Student: The target is the CheW protein from Campylobacterales.

Target sequence: MEQNTLQSRRERYLTFYLGEEQYGIAIDRIKEIIAMMKVTHVPKTPEYIKGVINLRGSIIPVVDTRLRFGMETRESDMNTTIVIVEVDKVNIGFIVDRVEEVASIDSANLSEPPKFGNNIDTDFICSMAQMEENVVMILDVLKLFEADELISLEQIQKTQTQTGE

Starting minibinder: MYTKEEFEKNQEFLEKMYEENFKDDPDVIMFGPDPRIPGVFFILFKNGDKEKLSADEFYKKYYEQ

Computed backbone of the complex, before any changes:
């Protein structure tokens, strides 16, 4: 008989890299992981919104996670991956440099995220997981986007869907 | 190693293999070529399990009975 009221809880995270740093998103948020594919540009969007993809008839807005975090992009290669994440009621494709694994992390190994002195907004990092040989920054995907950003992403999805059957 | 052209051709094949074997499997979140080992495919499961299979092993497991 399993209880989530026990002393520690183990949750699973998809881990991936942006540059040389490792990040994690709760596996429950992950819908699918696909190789990088051609993204159809949508005009009048912020630079980090690369456009949309058509995945088996579903129109999915795609963001460059490196640009969203204020990082420089890297040229796509065989490791470059789109992680499809459910954020509220929108499926959003996150471009990442590579996917690492699905890791089971004990809540006792989660700590407060580090404070950076560079004034970059990091509210979307909710915790830090200390693994034996590395550190994983756990993301709160609901905090990655402001409400108006989510509305914009939803509108992009709806507009592209309404014009096609 | 894969060239960009080889990667693009393989994507159509991989999508068909995914449609045939994994689209209705709720435990599989990724299927694709191993970027470091040519001719090897991997499957990533929600529980963290991974399978790495040569083309022959994949065929035997998913297409033979």
């Amino acid at each position: 008989m399993e209880q989530n009221t026990l002393q520690s809880r183990r949750e699973r995270y998809l881990t991936f890299y942006l540059g040389e740093e490792q990040y994690g998103i709760a596996i429950d948020r992950i819908k699918e992981i696909i190789a990088m594919m051609k993204v159809t540009h949508v005009p009048k969007t912020p630079e980090y919104i690369k456009g949309v993809i058509n995945l088996r008839g579903s129109i999915i807005p795609v963001v460059d996670t490196r640009l969203r975090f204020g990082m420089e992009t890297r040229e796509s290669d065989m490791n470059t991956t789109i992680v499809i994440v459910e954020v509220d009621k929108v499926n959003i494709g996150f471009i990442v440099d590579r996917v690492e694994e699905v890791a089971s992390i004990d809540s006792a190994n989660l700590s407060e995220p580090p404070k950076f002195g560079n004034n970059i907004d990091t509210d979307f990092i909710c915790s830090m997981a200390q693994m034996e040989e590395n550190v994983v920054m756990i993301l709160d995907v609901l905090k990655l986007f402001e409400a108006d950003e989510l509305i914009s992403l939803e509108q992009i999805q709806k507009t592209q869907t309404q014009t096609g059957e | 190693m894969y060239t960009k052209e080889e990667f693009e051709k393989n994507q159509e094949f991989l999508e068909k293999m995914y449609e045939e074997n994994f689209k209705d499997d709720p435990d599989v979140i990724m299927f694709g070529p191993d970027p470091r080992i040519p001719g090897v495919f991997f499957i990533l499961f929600k529980n963290g399990d991974k399978e790495k299979l040569s083309a022959d092993e994949f065929y035997k497991k998913y297409y033979e009975q």

Tutor: Nothing here is measured in a lab; structures and outcomes alike are computed predictions.

Student: Would the binder mutations Y18H, I29K and N47K strengthen its grip on the target?

Tutor: No, the predicted grip weakens. The binder gets a smaller ring in helix 1 and positive charges in strand 1 and a loop. Neither this variant nor the start is placed reliably on CheW, so contacts cannot say why.

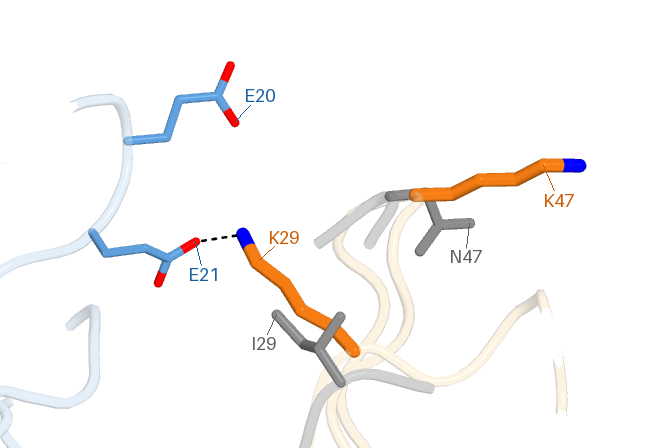
I29K and N47K near target Glu20 and Glu21, with the old binder overlaid on the new pose, old side chains gray, new ones orange and target residues blue. Throughout, dashed lines are the polar contacts of just the one model drawn; the text follows the consensus of the predictions, so the two can differ.

Student: Is the F7Q variant an improvement or a regression over the start?

Tutor: A predicted regression. An aromatic side chain in binder helix 1 becomes a polar amide, but what either touches is uncertain.

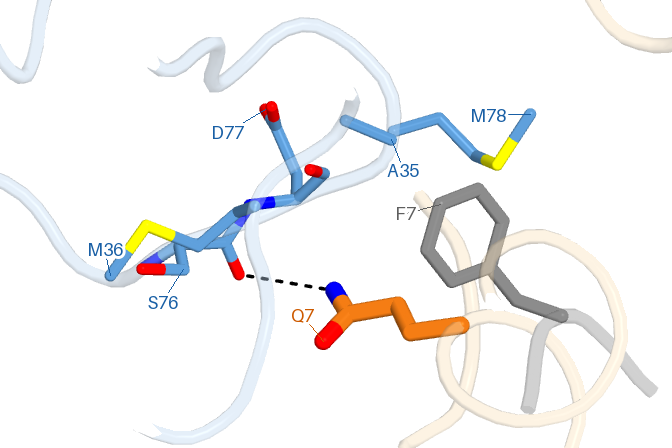
F7Q with target Met36, Ser76, Asp77 and Met78.

Student: Does G48I improve, impair or maintain binding?

Tutor: It likely maintains predicted binding, so the start stays. Binder strand 3 takes a branched side chain in place of flexible glycine, without settling the pose.

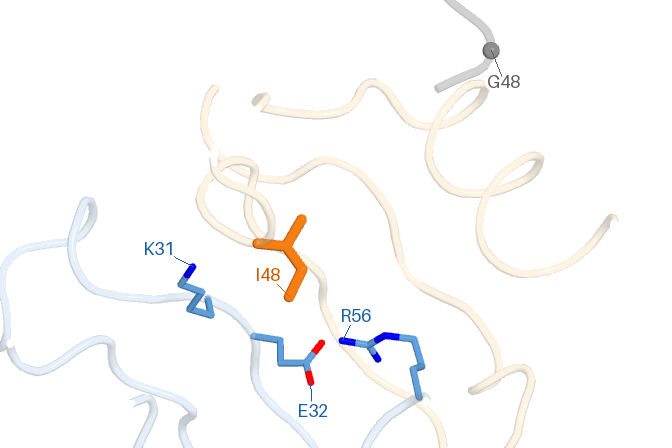
G48I overlaid near target Lys31, Glu32 and Arg56.

Student: Would Q11L strengthen the grip?

Tutor: No, the modelled grip loosens. Leucine removes a hydrogen-bonding amide from binder helix 1, though no dependable contact explains the loss.

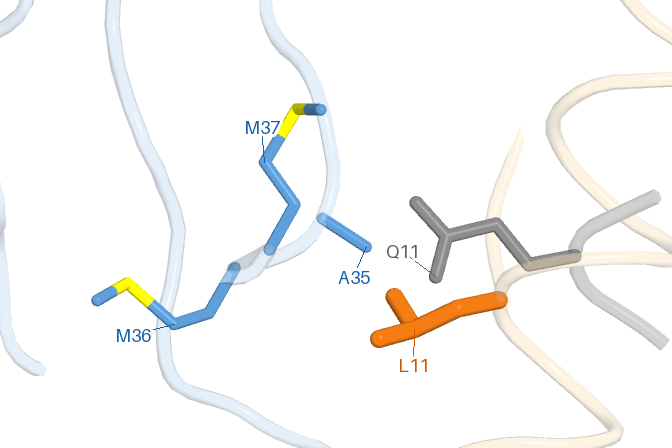
Q11L with target Ala35, Met36 and Met37.

Student: Are E15V, L44P and K50G together an improvement or a regression?

Tutor: A computed regression. The binder loses charges in helix 1 and strand 3 and gains proline in strand 2. Proline and glycine often destabilize strands, but with three mutations and an uncertain pose, that is only a possible cause.

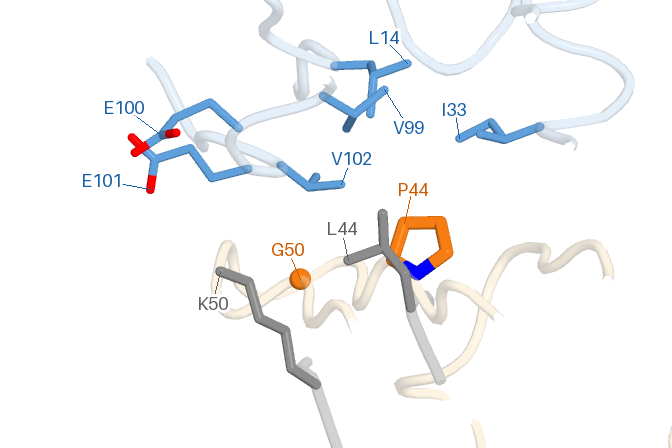
L44P and K50G with target Val99, Glu100, Glu101 and Val102.

Student: What is your estimate for F7Y?

Tutor: It is expected to impair binding. It adds just a hydroxyl to the ring in binder helix 1, and the placement is too doubtful to suggest a reason.

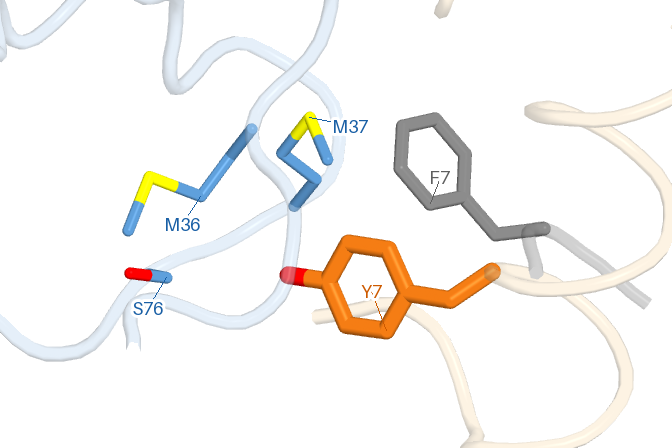
F7Y overlaid near target Met36, Met37 and Ser76.

Student: Would Y2R tighten the binder's hold?

Tutor: No, the predicted hold weakens. An aromatic loop residue near the binder's N-terminus becomes positively charged, with no identifiable partner either way.

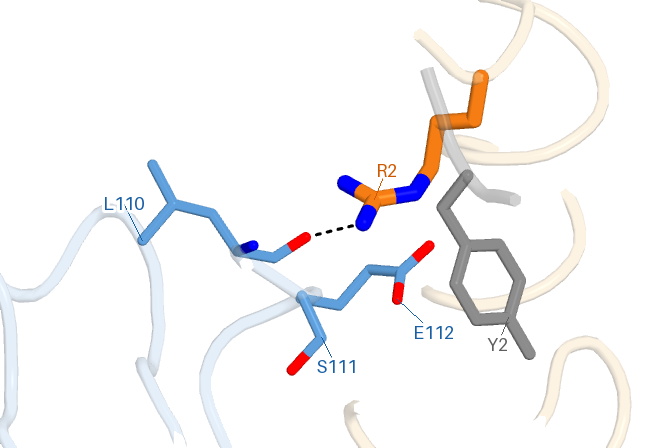
Y2R overlaid near target Leu110, Ser111 and Glu112.

Student: Is K46I a step forward or back?

Tutor: A step back in the prediction. A binder loop exchanges a positive charge for a hydrophobic branch, and the pose remains unresolved.

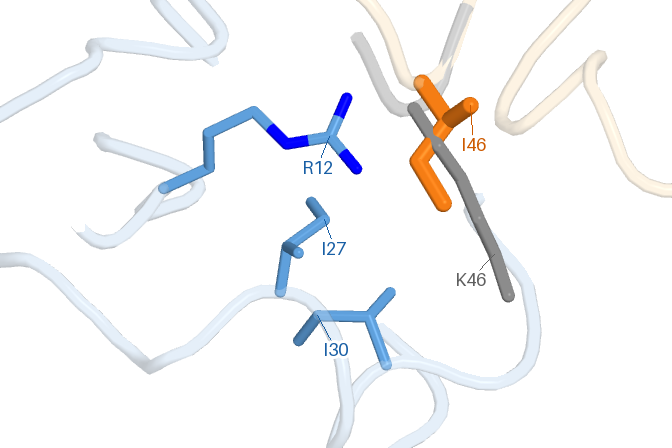
K46I with target Arg12, Ile27 and Ile30.

Student: Do P35S, K46A and N47R improve, impair or maintain binding?

Tutor: They likely impair modelled binding. The binder's loops lose a rigid proline, and a positive charge moves along by one position. Their separate effects are unknown.

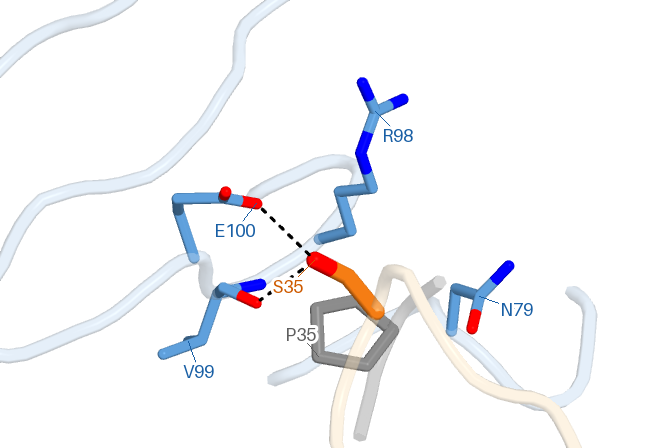
P35S overlaid near target Asn79, Arg98, Val99 and Glu100.

Student: Would Y18I, M30Y and K50H strengthen the grip?

Tutor: No, the computed grip is weaker. Binder helix 1 loses a ring while strands 1 and 3 each gain one, with no trustworthy contacts to interpret.

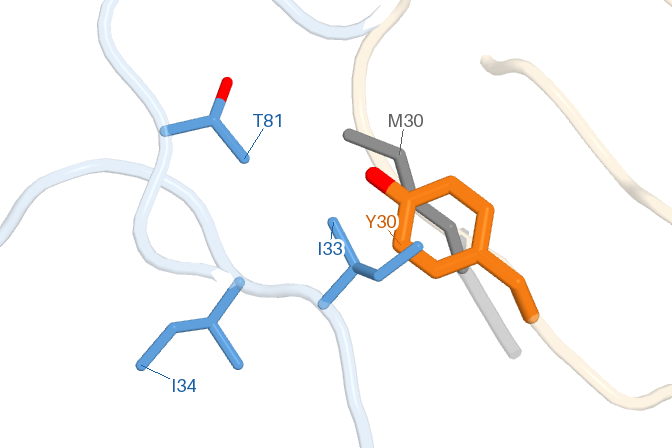
M30Y with target Ile33, Ile34 and Thr81.

Student: Is K46D an improvement or a regression?

Tutor: A predicted regression, leaving the start as the best design so far. Reversing this binder loop charge fares poorly, as removing it does. Lysine may be useful here, but the uncertain poses make that weak evidence.

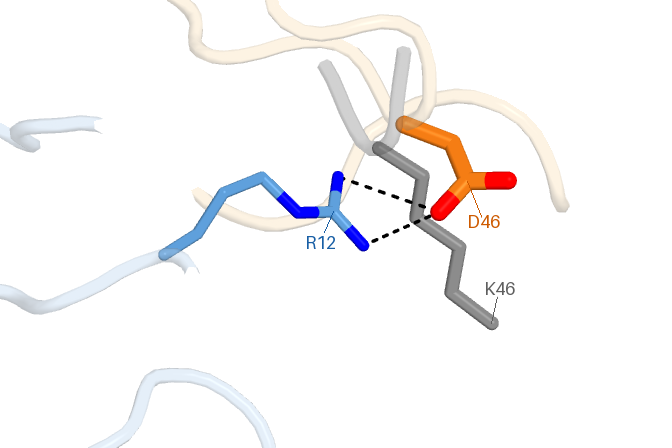
K46D overlaid near target Arg12.

Student: What do you estimate for K4Y, F7L and E15N?

Tutor: They likely improve predicted binding, and all three carry forward. The binder now has a credible pose, yet none of these helix 1 residues touches the target consistently in this variant. They may influence how the helix sits, and none can take the credit alone.

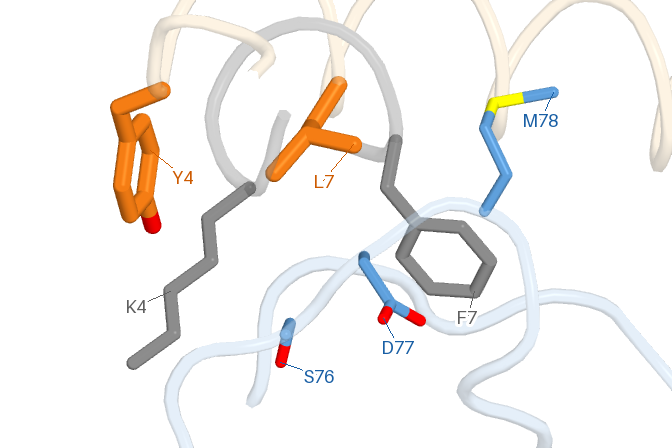
F7L and K4Y overlaid near target Ser76, Asp77 and Met78.

Student: Would adding E19D strengthen the grip?

Tutor: Yes, predicted binding strengthens greatly, and the mutation is kept. In binder helix 1, Glu19 rests against target Arg56 and forms a salt bridge with it. The shorter Asp19 keeps the bridge but loses the packing, and lies near the like charge of target Glu32.

Elsewhere, binder Leu14, Ile29 and Leu44 gain packing against target Met78, Ile30 and Glu101, respectively. Binder Ile29 loses its backbone hydrogen bond with target Ile33, and binder Lys46 leaves target Ile27. The benefit may therefore come from a wider resettling of the interface.

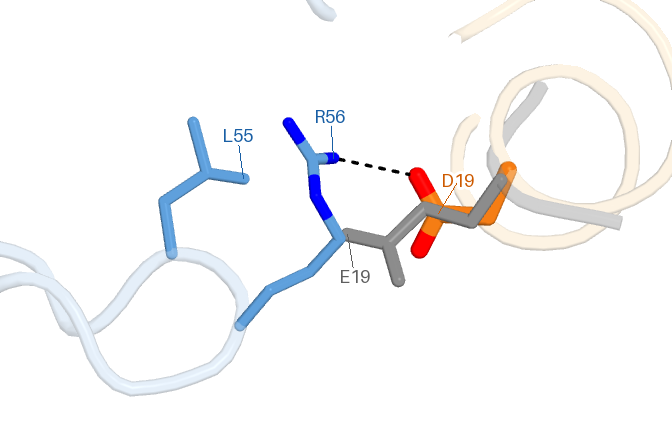
E19D with target Leu55 and Arg56.

Student: Is F42R an improvement or a regression over the best design so far?

Tutor: A predicted improvement, also carried forward. Phe42 in binder strand 2 only grazes target Glu100, whereas arginine hydrogen-bonds to the backbone of target Val99 and Glu100. Its long side chain offers backbone carbonyls the donors that phenylalanine lacks. That plausibly outweighs binder Leu44 losing contact with target Glu101 and Val102.

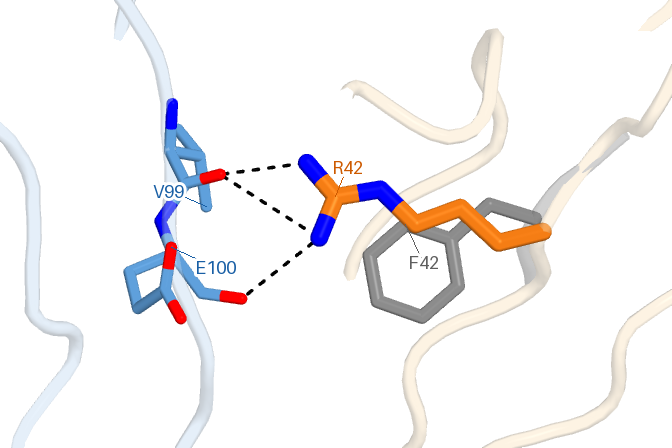
F42R with target Val99 and Glu100.

Student: Do Q11N, D19A and M30I improve, impair or maintain binding?

Tutor: They are expected to impair it. Binder Asn11 retains the contact with target Met36 and adds Ala35, while binder Ile30 sits against target Ile33 and Val99 as methionine does. Binder Ala19, however, loses the bridge to target Arg56. Binder Leu14 also leaves target Met78, though binder Leu44 regains target Glu101. The lost contacts may be responsible, but no mutation is isolated.

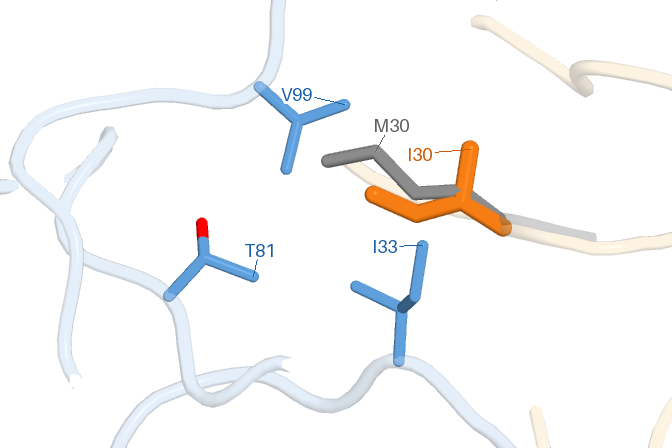
M30I with target Ile33, Thr81 and Val99.

Student: Would Y2V strengthen the grip?

Tutor: No, predicted binding stays roughly where it is, and tyrosine remains. Binder Tyr2 lies against target Met78, while valine finds no lasting partner, so this loop contact seems dispensable.

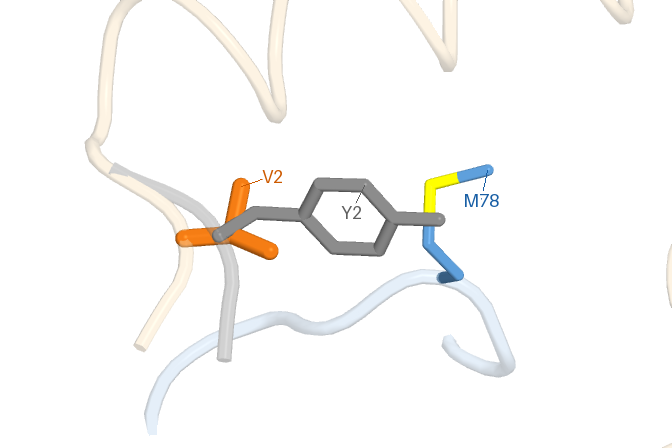
Y2V with target Met78.

Student: Is the variant with N10D, N15K and K50M an advance or a regression?

Tutor: A modelled regression. In binder helix 1, Asp10 preserves the contact with target Met78. Binder Asn15 packs against target Ala35 and hydrogen-bonds to its backbone; lysine instead meets target Met37 and approaches the positive Arg56. In binder strand 3, Met50 gives up lysine's salt bridge with target Glu101 and merely brushes Glu100.

Binder Leu44 recovers its packing against target Glu101 and Val102, which apparently does not make up for poorer polar pairing. The blame cannot be divided among the mutations.

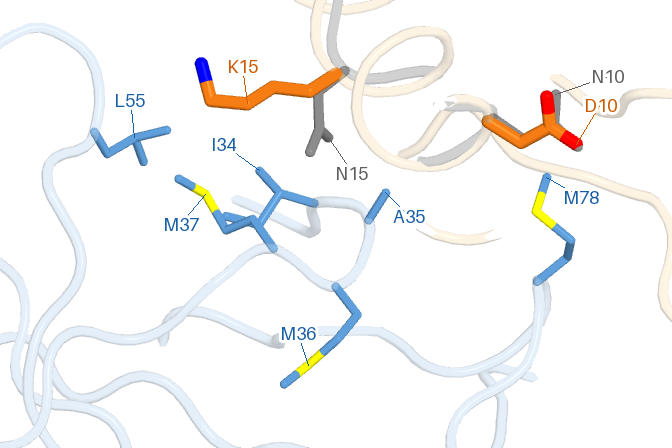
N15K and N10D with target Ala35, Met37 and Met78.

Student: What is your estimate for K23H?

Tutor: It likely maintains computed binding, so it is not adopted. Either side chain in this binder loop rests against target Arg56. Binder Asp19 gains packing on that arginine and moves clear of target Glu32, and binder Ile29 recovers its backbone hydrogen bond with target Ile33. These attractive-looking changes bring no clear benefit.

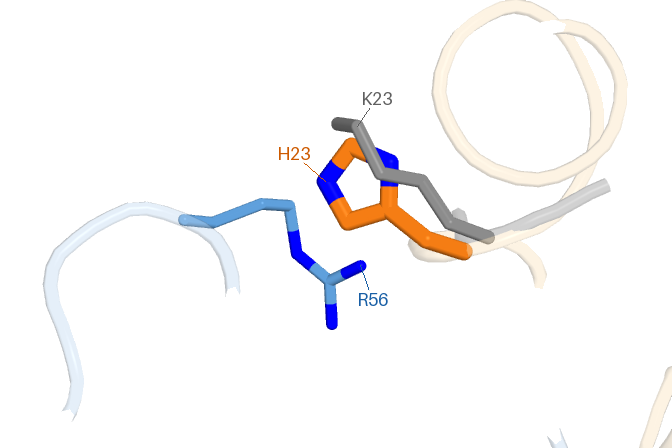
K23H with target Arg56.

Student: Would D19F strengthen the grip?

Tutor: No, modelled binding is about level, and aspartate stays. Phenylalanine trades the salt bridge for packing against target Arg56 and removes the like-charge pairing with target Glu32, while binder Lys23 now has its positive charge near the arginine's. Aromatic rings can lie favorably against arginine, so packing may substitute for the bridge. Since this bulky residue is tolerated, shortness alone cannot explain aspartate's advantage over glutamate.

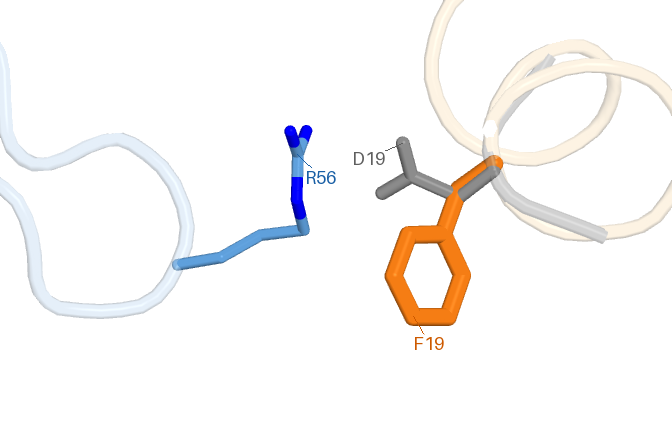
D19F with target Arg56.

Student: Which design is best overall?

Tutor: The one carrying K4Y, F7L, E15N, E19D and F42R. It is predicted to bind far better than the start, with a confidently modelled interface.

Final sequence: MYTYEELEKNQEFLNKMYDENFKDDPDVIMFGPDPRIPGVFRILFKNGDKEKLSADEFYKKYYEQ

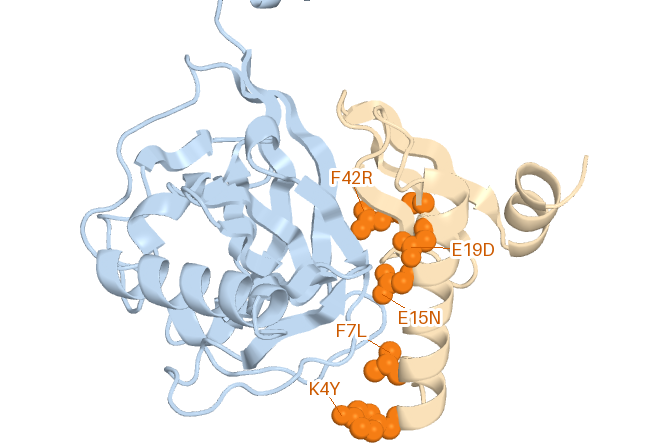
The final complex, with the target pale blue, the binder pale orange and side chains that differ from the start as orange spheres.

Student: What does this target want from a binder?

Tutor: The predictions favor nonpolar packing combined with well-matched polar contacts. Target Met78 is surrounded by binder residues including Asn10, Leu14, Pro33 and, in the final model, Leu7. Binder Ile29 and Met30 together cover the hydrophobic target residues Ile27, Ile30, Ile33 and Val99.

The clearest evidence concerns binder position 19, where aspartate or phenylalanine engages target Arg56, and position 42, where arginine reaches the backbone of target Val99 and Glu100. Binder Asn15, bonding to the backbone of target Ala35, and binder Lys50, pairing with target Glu101, also look worth keeping, though that rests on combined mutations.

The predictions disfavor glutamate at binder position 19. More tentatively, they argue against leaving that position without a partner, putting lysine at binder position 15 near target Arg56, or removing the positive charge opposite target Glu101.